Side-chain changes in a minibinder for a bacterial transferase

The target was a bacterial transferase, represented by this sequence: MEKITEIYLLGLGRNTPVFIDIAEQAGYTILGLYHYNDELTGEVSQGYPVLGSYHDLLSQQSLKGKAFLLTMGNNDIRQKLAKNIRYLNGETPAIIHPMAVVSRFAQVGCGVVVSPFSYIQAYSKIGDDTIILSHVNISHNNTVGKACFFAGSVVLGAYTQVRNQAFFGIGAKTISDKVQYVGEQAFIGAGALVTADIPDYATVAGIPARVIKINKPDSR

The starting binder was: MSEEERKKKLLKRFRKALKILEELAEELEKEGTDDAEELEALTFQFEVAINAFEHSKNPEKPKKAAFNILEKLADLLERIAENRR

Every structure and outcome described here was predicted by computation, not measured in an experiment.

The first variant changed the binder by A41F, V48M and A52S, and the result was a loss in predicted binding relative to the starting design. All three lay on the binder's second helix. F41 reached target L88 but lost the backbone hydrogen bond to target N84. M48 kept valine's partners, while S52 only grazed target H55, against which alanine had rested. The starting design remained the running best.

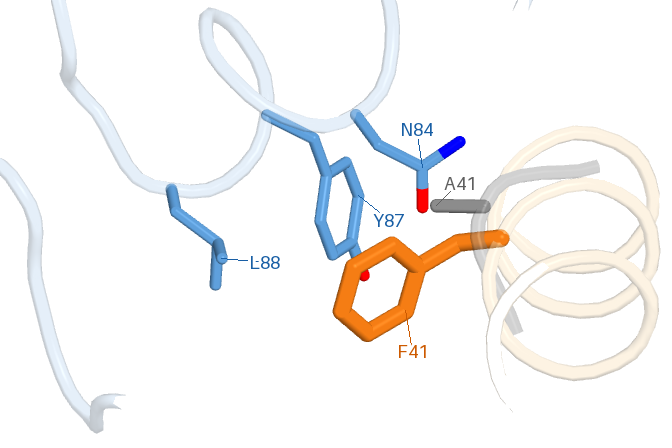
Binder change A41F with target N84, Y87 and L88, showing the old side chain in gray, the new one in orange and target residues in blue. In every panel, a dashed line is a polar contact in that particular model; the discussion ignores those that don't recur across predictions.

With V48M and H55N, the binder's predicted affinity rose. Valine had touched target Y54 and H55, whereas methionine touched only the latter, and binder N55 brushed target D38 where histidine had no steady partner. These contacts did not explain the gain. The variant became the running best.

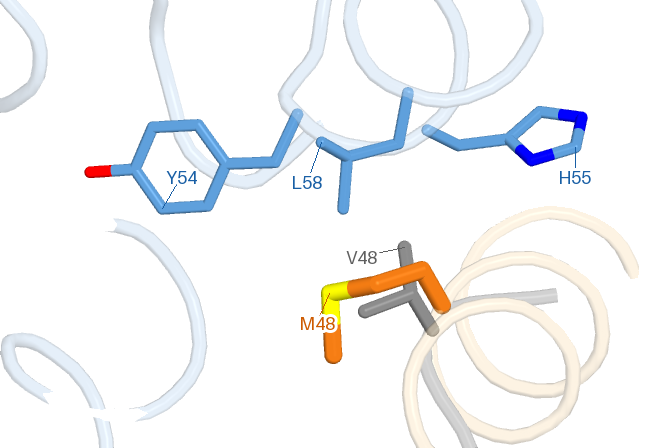
Binder change V48M with target Y54, H55 and L58.

The effect of E38L, F44W and S56K on predicted binding was a large reduction. The binder could no longer be placed reliably. Its F44 had nestled among target L58, K80, L81 and N84, where tryptophan may have been too bulky, though the other changes could also have contributed.

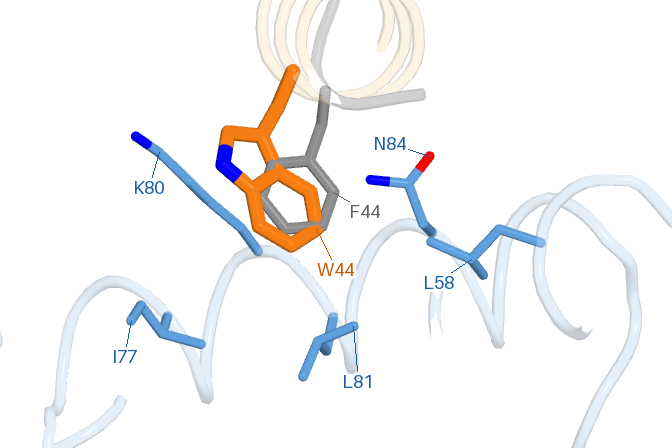
Binder change F44W with target L58, I77, K80, L81 and N84.

For E29D, E38V and S56N, the computed verdict was that binding worsened. D29 lost glutamate's faint contact with target K83, V38 loosened the contact with target Y87, and N56 lay against target D38 without serine's hydrogen bond. Several small losses probably added up.

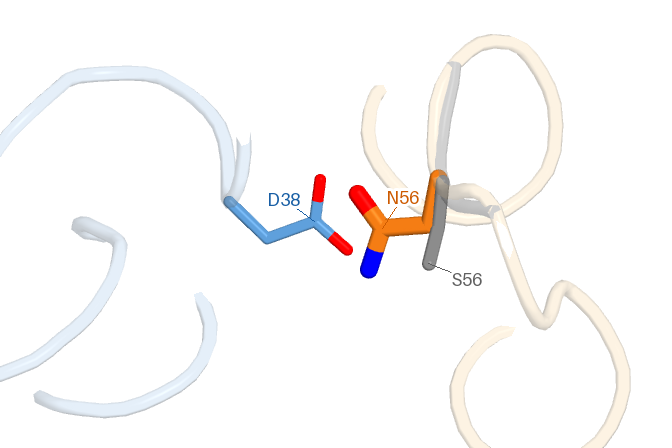
Binder change S56N with target D38.

Binding after E38D, E40K and P62E was predicted to be far weaker. D38 still met target Y87, but reversing the charge at binder position 40 removed a salt bridge to target K83, a plausible cause. Binder S56 also lost its hydrogen bond. New links from binder E37 to target K83 and binder E62 to target H55 apparently did not compensate.

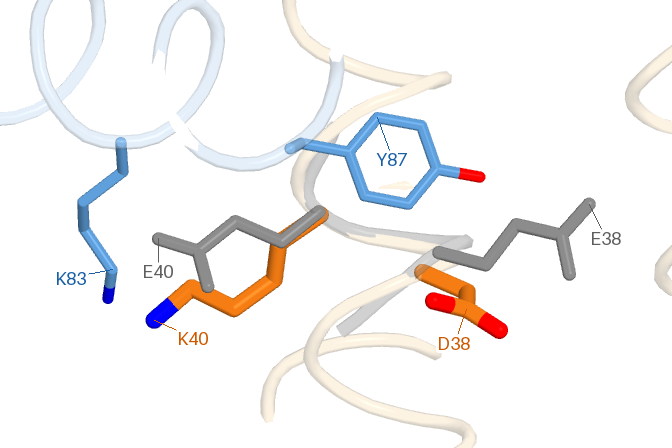
Binder changes E38D and E40K with target K83 and Y87.

The F44D, Q45M and P62T variant showed a large loss in predicted binding and had no dependable placement. Aspartate at the former phenylalanine site would put a charge beside target L58 and L81, which is likely costly, and methionine could not replace glutamine's hydrogen bond to target N84.

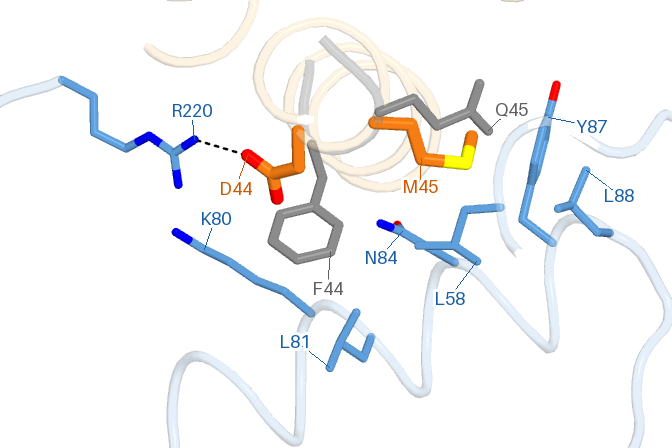
Binder changes Q45M and F44D with target L58, K80, L81, N84, Y87, L88 and R220.

With A41I, Q45L and A49F, modelled affinity fell sharply. L45 met target L58 and F49 lay against target H55 and S59, but positions 41 and 45 both lost their hydrogen bonds to target N84. The added nonpolar surface seemed a poor trade for those bonds.

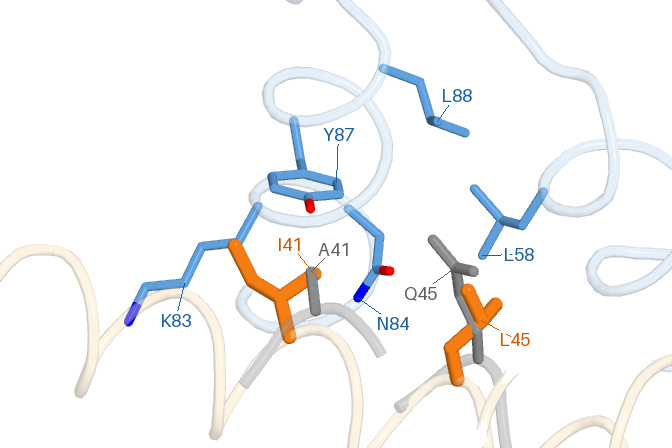
Binder changes Q45L and A41I with target L58, K83, N84, Y87 and L88.

The effect of A41F and A52S, judged against the running best, was a large reduction in predicted binding. F41 again reached target L88, while binder positions 41 and 45 stopped hydrogen bonding to target N84. S52 gave up alanine's contact with target H55. Either change could have been responsible.

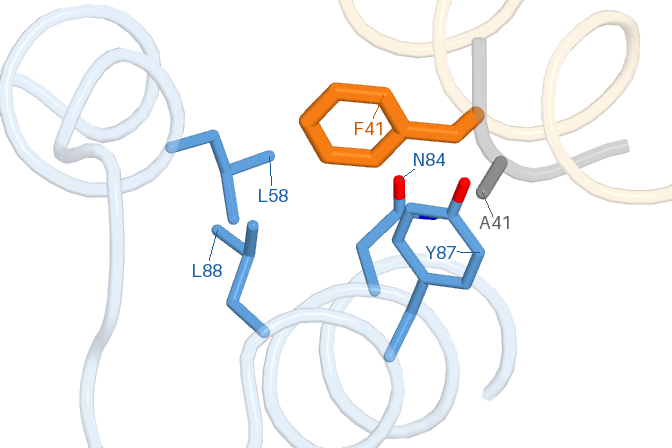
Binder change A41F with target L58, N84, Y87 and L88.

For A41F, A52S and S56A, computed binding worsened greatly. The binder shifted, and neither S52 nor A56 held a steady contact. Binder Q45 found the backbone of target L58, but the hydrogen bonds to target N84 and D38 were gone, which may account for the loss.

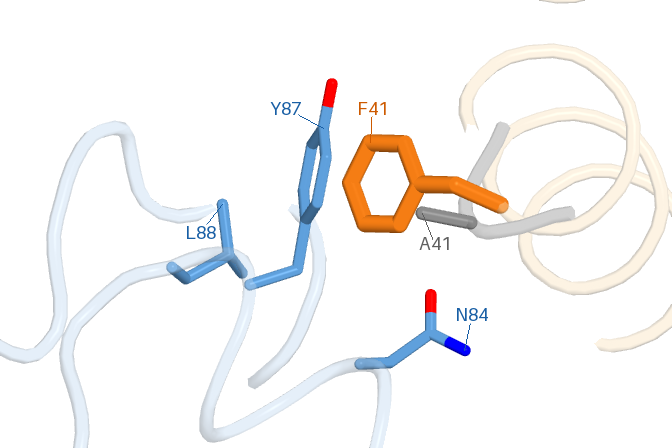
Binder change A41F with target N84, Y87 and L88.

Binding after A41F, F44I and N51M was predicted to be stronger. The binder moved, and F41 now covered target Y87 and L88 while keeping its backbone hydrogen bond to target N84. I44 touched less than phenylalanine had, but M51 settled against target Y36, Y54 and I77, a largely nonpolar patch that asparagine had left unused. On the first helix, binder E22 gained a salt bridge to target K80. The smaller residue at 44 may have let the helix seat F41 better. All three changes entered the running best.

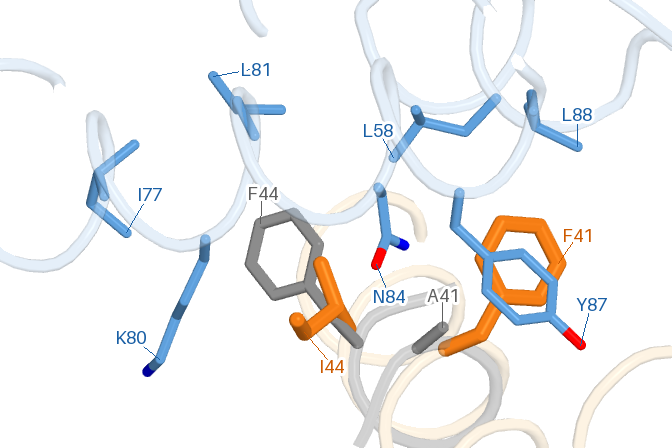
Binder changes F44I and A41F with target L58, I77, K80, L81, N84, Y87 and L88.

The E40D and M51Q variant gave a loss in predicted binding relative to the new running best. D40 preserved the salt bridge to target K83, whereas Q51 kept target Y36 but lost Y54 and I77. The polar amide was the likelier cause, being less suited than methionine to that patch.

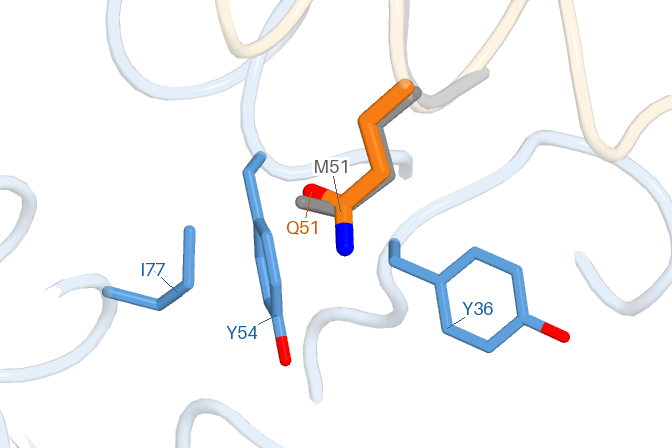
Binder change M51Q with target Y36, Y54 and I77.

With E22K and A49H, predicted affinity fell steeply. K22 replaced the salt bridge to target K80 with two neighboring positive charges, suggesting repulsion. H49 touched target H55 as alanine had, while binder F41 lost its backbone hydrogen bond.

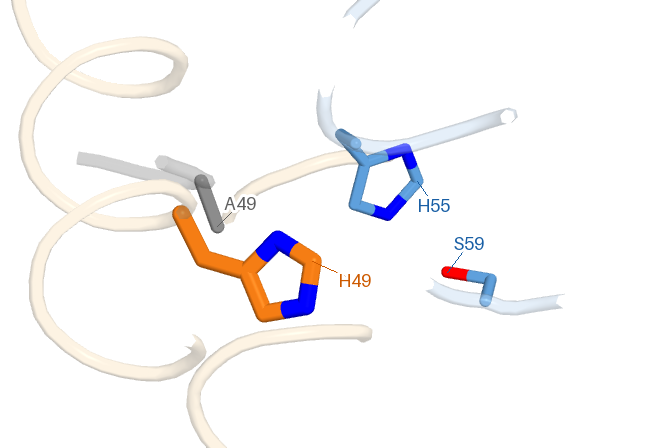
Binder change A49H with target H55 and S59.

The effect of F41A, M48A and A52S on modelled binding was a reduction. A41 no longer reached target L88, and A48 kept target Y54 and H55 but fell short of I77 and L81, which methionine had touched. S52 gained contact with target N37, apparently too little to offset the lost nonpolar packing.

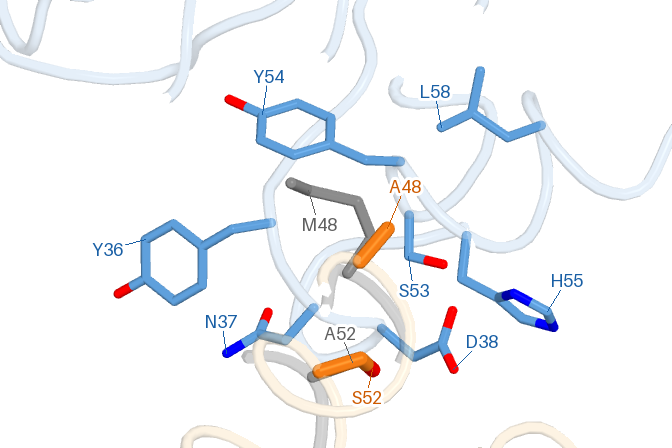
Binder changes M48A and A52S with target Y36, N37, D38, S53, Y54, H55 and L58.

For R6K, R15K and Q45T, the computed verdict was that binding improved. Positions 6 and 15, on the first helix, had no steady target contact before or after. Glutamine had bonded to the backbone of target L58; the shorter threonine stayed against that leucine and hydrogen bonded to target N84 instead. This made Q45T the likeliest contributor, though it was not tested alone. All three changes joined the running best.

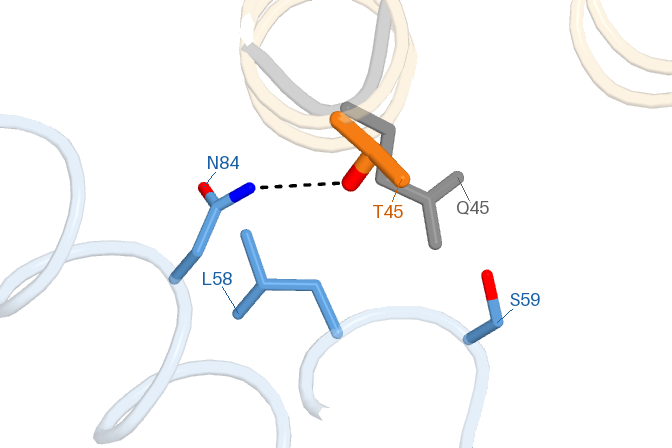
Binder change Q45T with target L58, S59 and N84.

Binding after E37R, F41A and M48A was predicted to be weaker. R37 made fuller contact with target Y87 than glutamate had, but the alanines again surrendered contacts with target L88, I77 and L81. Binder A52 was untouched this time, strengthening the inference that bulk at 41, 48 or both mattered.

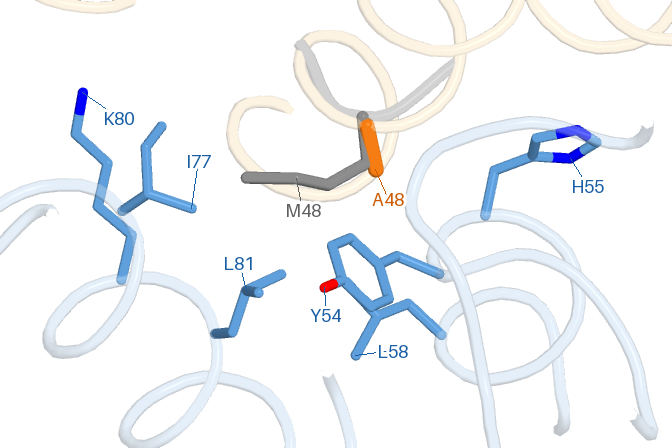
Binder change M48A with target Y54, H55, L58, I77, K80 and L81.

The F41A, I44F and M51N variant produced a large loss in predicted binding. F44 regained target L58 and L81, but N51 only skimmed target Y36. Both hydrogen bonds to target N84 disappeared, as did the salt bridges from binder E22 and E47 to target K80. Undoing the three earlier changes supported their value as a group without separating their roles.

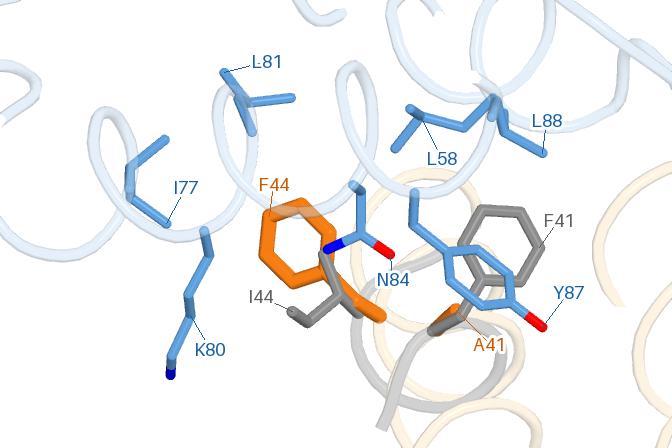
Binder changes I44F and F41A with target L58, I77, K80, L81, N84, Y87 and L88.

The overall best carried R6K, R15K, A41F, F44I, Q45T, V48M, N51M and H55N. It had a confidently modelled interface and was predicted to bind far better than the starting design. Its sequence was: MSEEEKKKKLLKRFKKALKILEELAEELEKEGTDDAEELEFLTITFEMAIMAFENSKNPEKPKKAAFNILEKLADLLERIAENRR

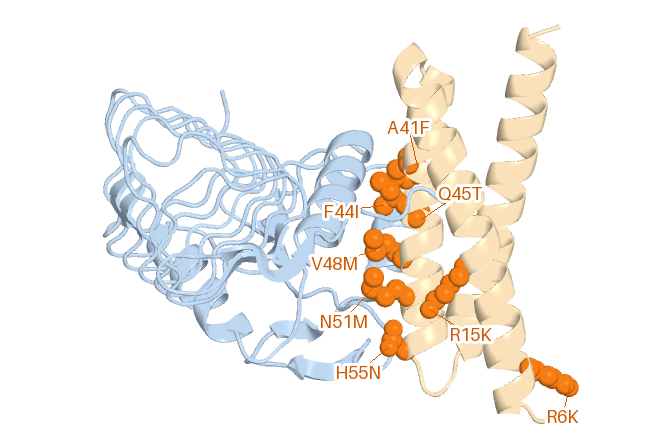
The final complex, with the target in pale blue, the binder in pale orange and side chains that differ from the start as orange spheres.

The predictions favored a binder whose second helix presented a nonpolar face: phenylalanine at 41 for target Y87 and L88, isoleucine at 44 beside target K80 and N84, methionine at 48 for target Y54, H55, I77 and L81, and methionine at 51 for target Y36, Y54 and I77. They also favored hydrogen bonds to target N84 from the binder's backbone at 41 and threonine at 45, with acidic binder residues at 22 and 47 facing target K80, and at 40 facing target K83.

They disfavored variants with lysine at binder positions 22 or 40, aspartate or tryptophan at 44, a polar amide in place of M51, or alanine at both 41 and 48. Every variant with serine at 52 also lost. Because the changes came in groups, these preferences applied to combinations: binder F41 appeared in losing variants alongside F44 and S52, yet belonged to the best design alongside I44 and M51.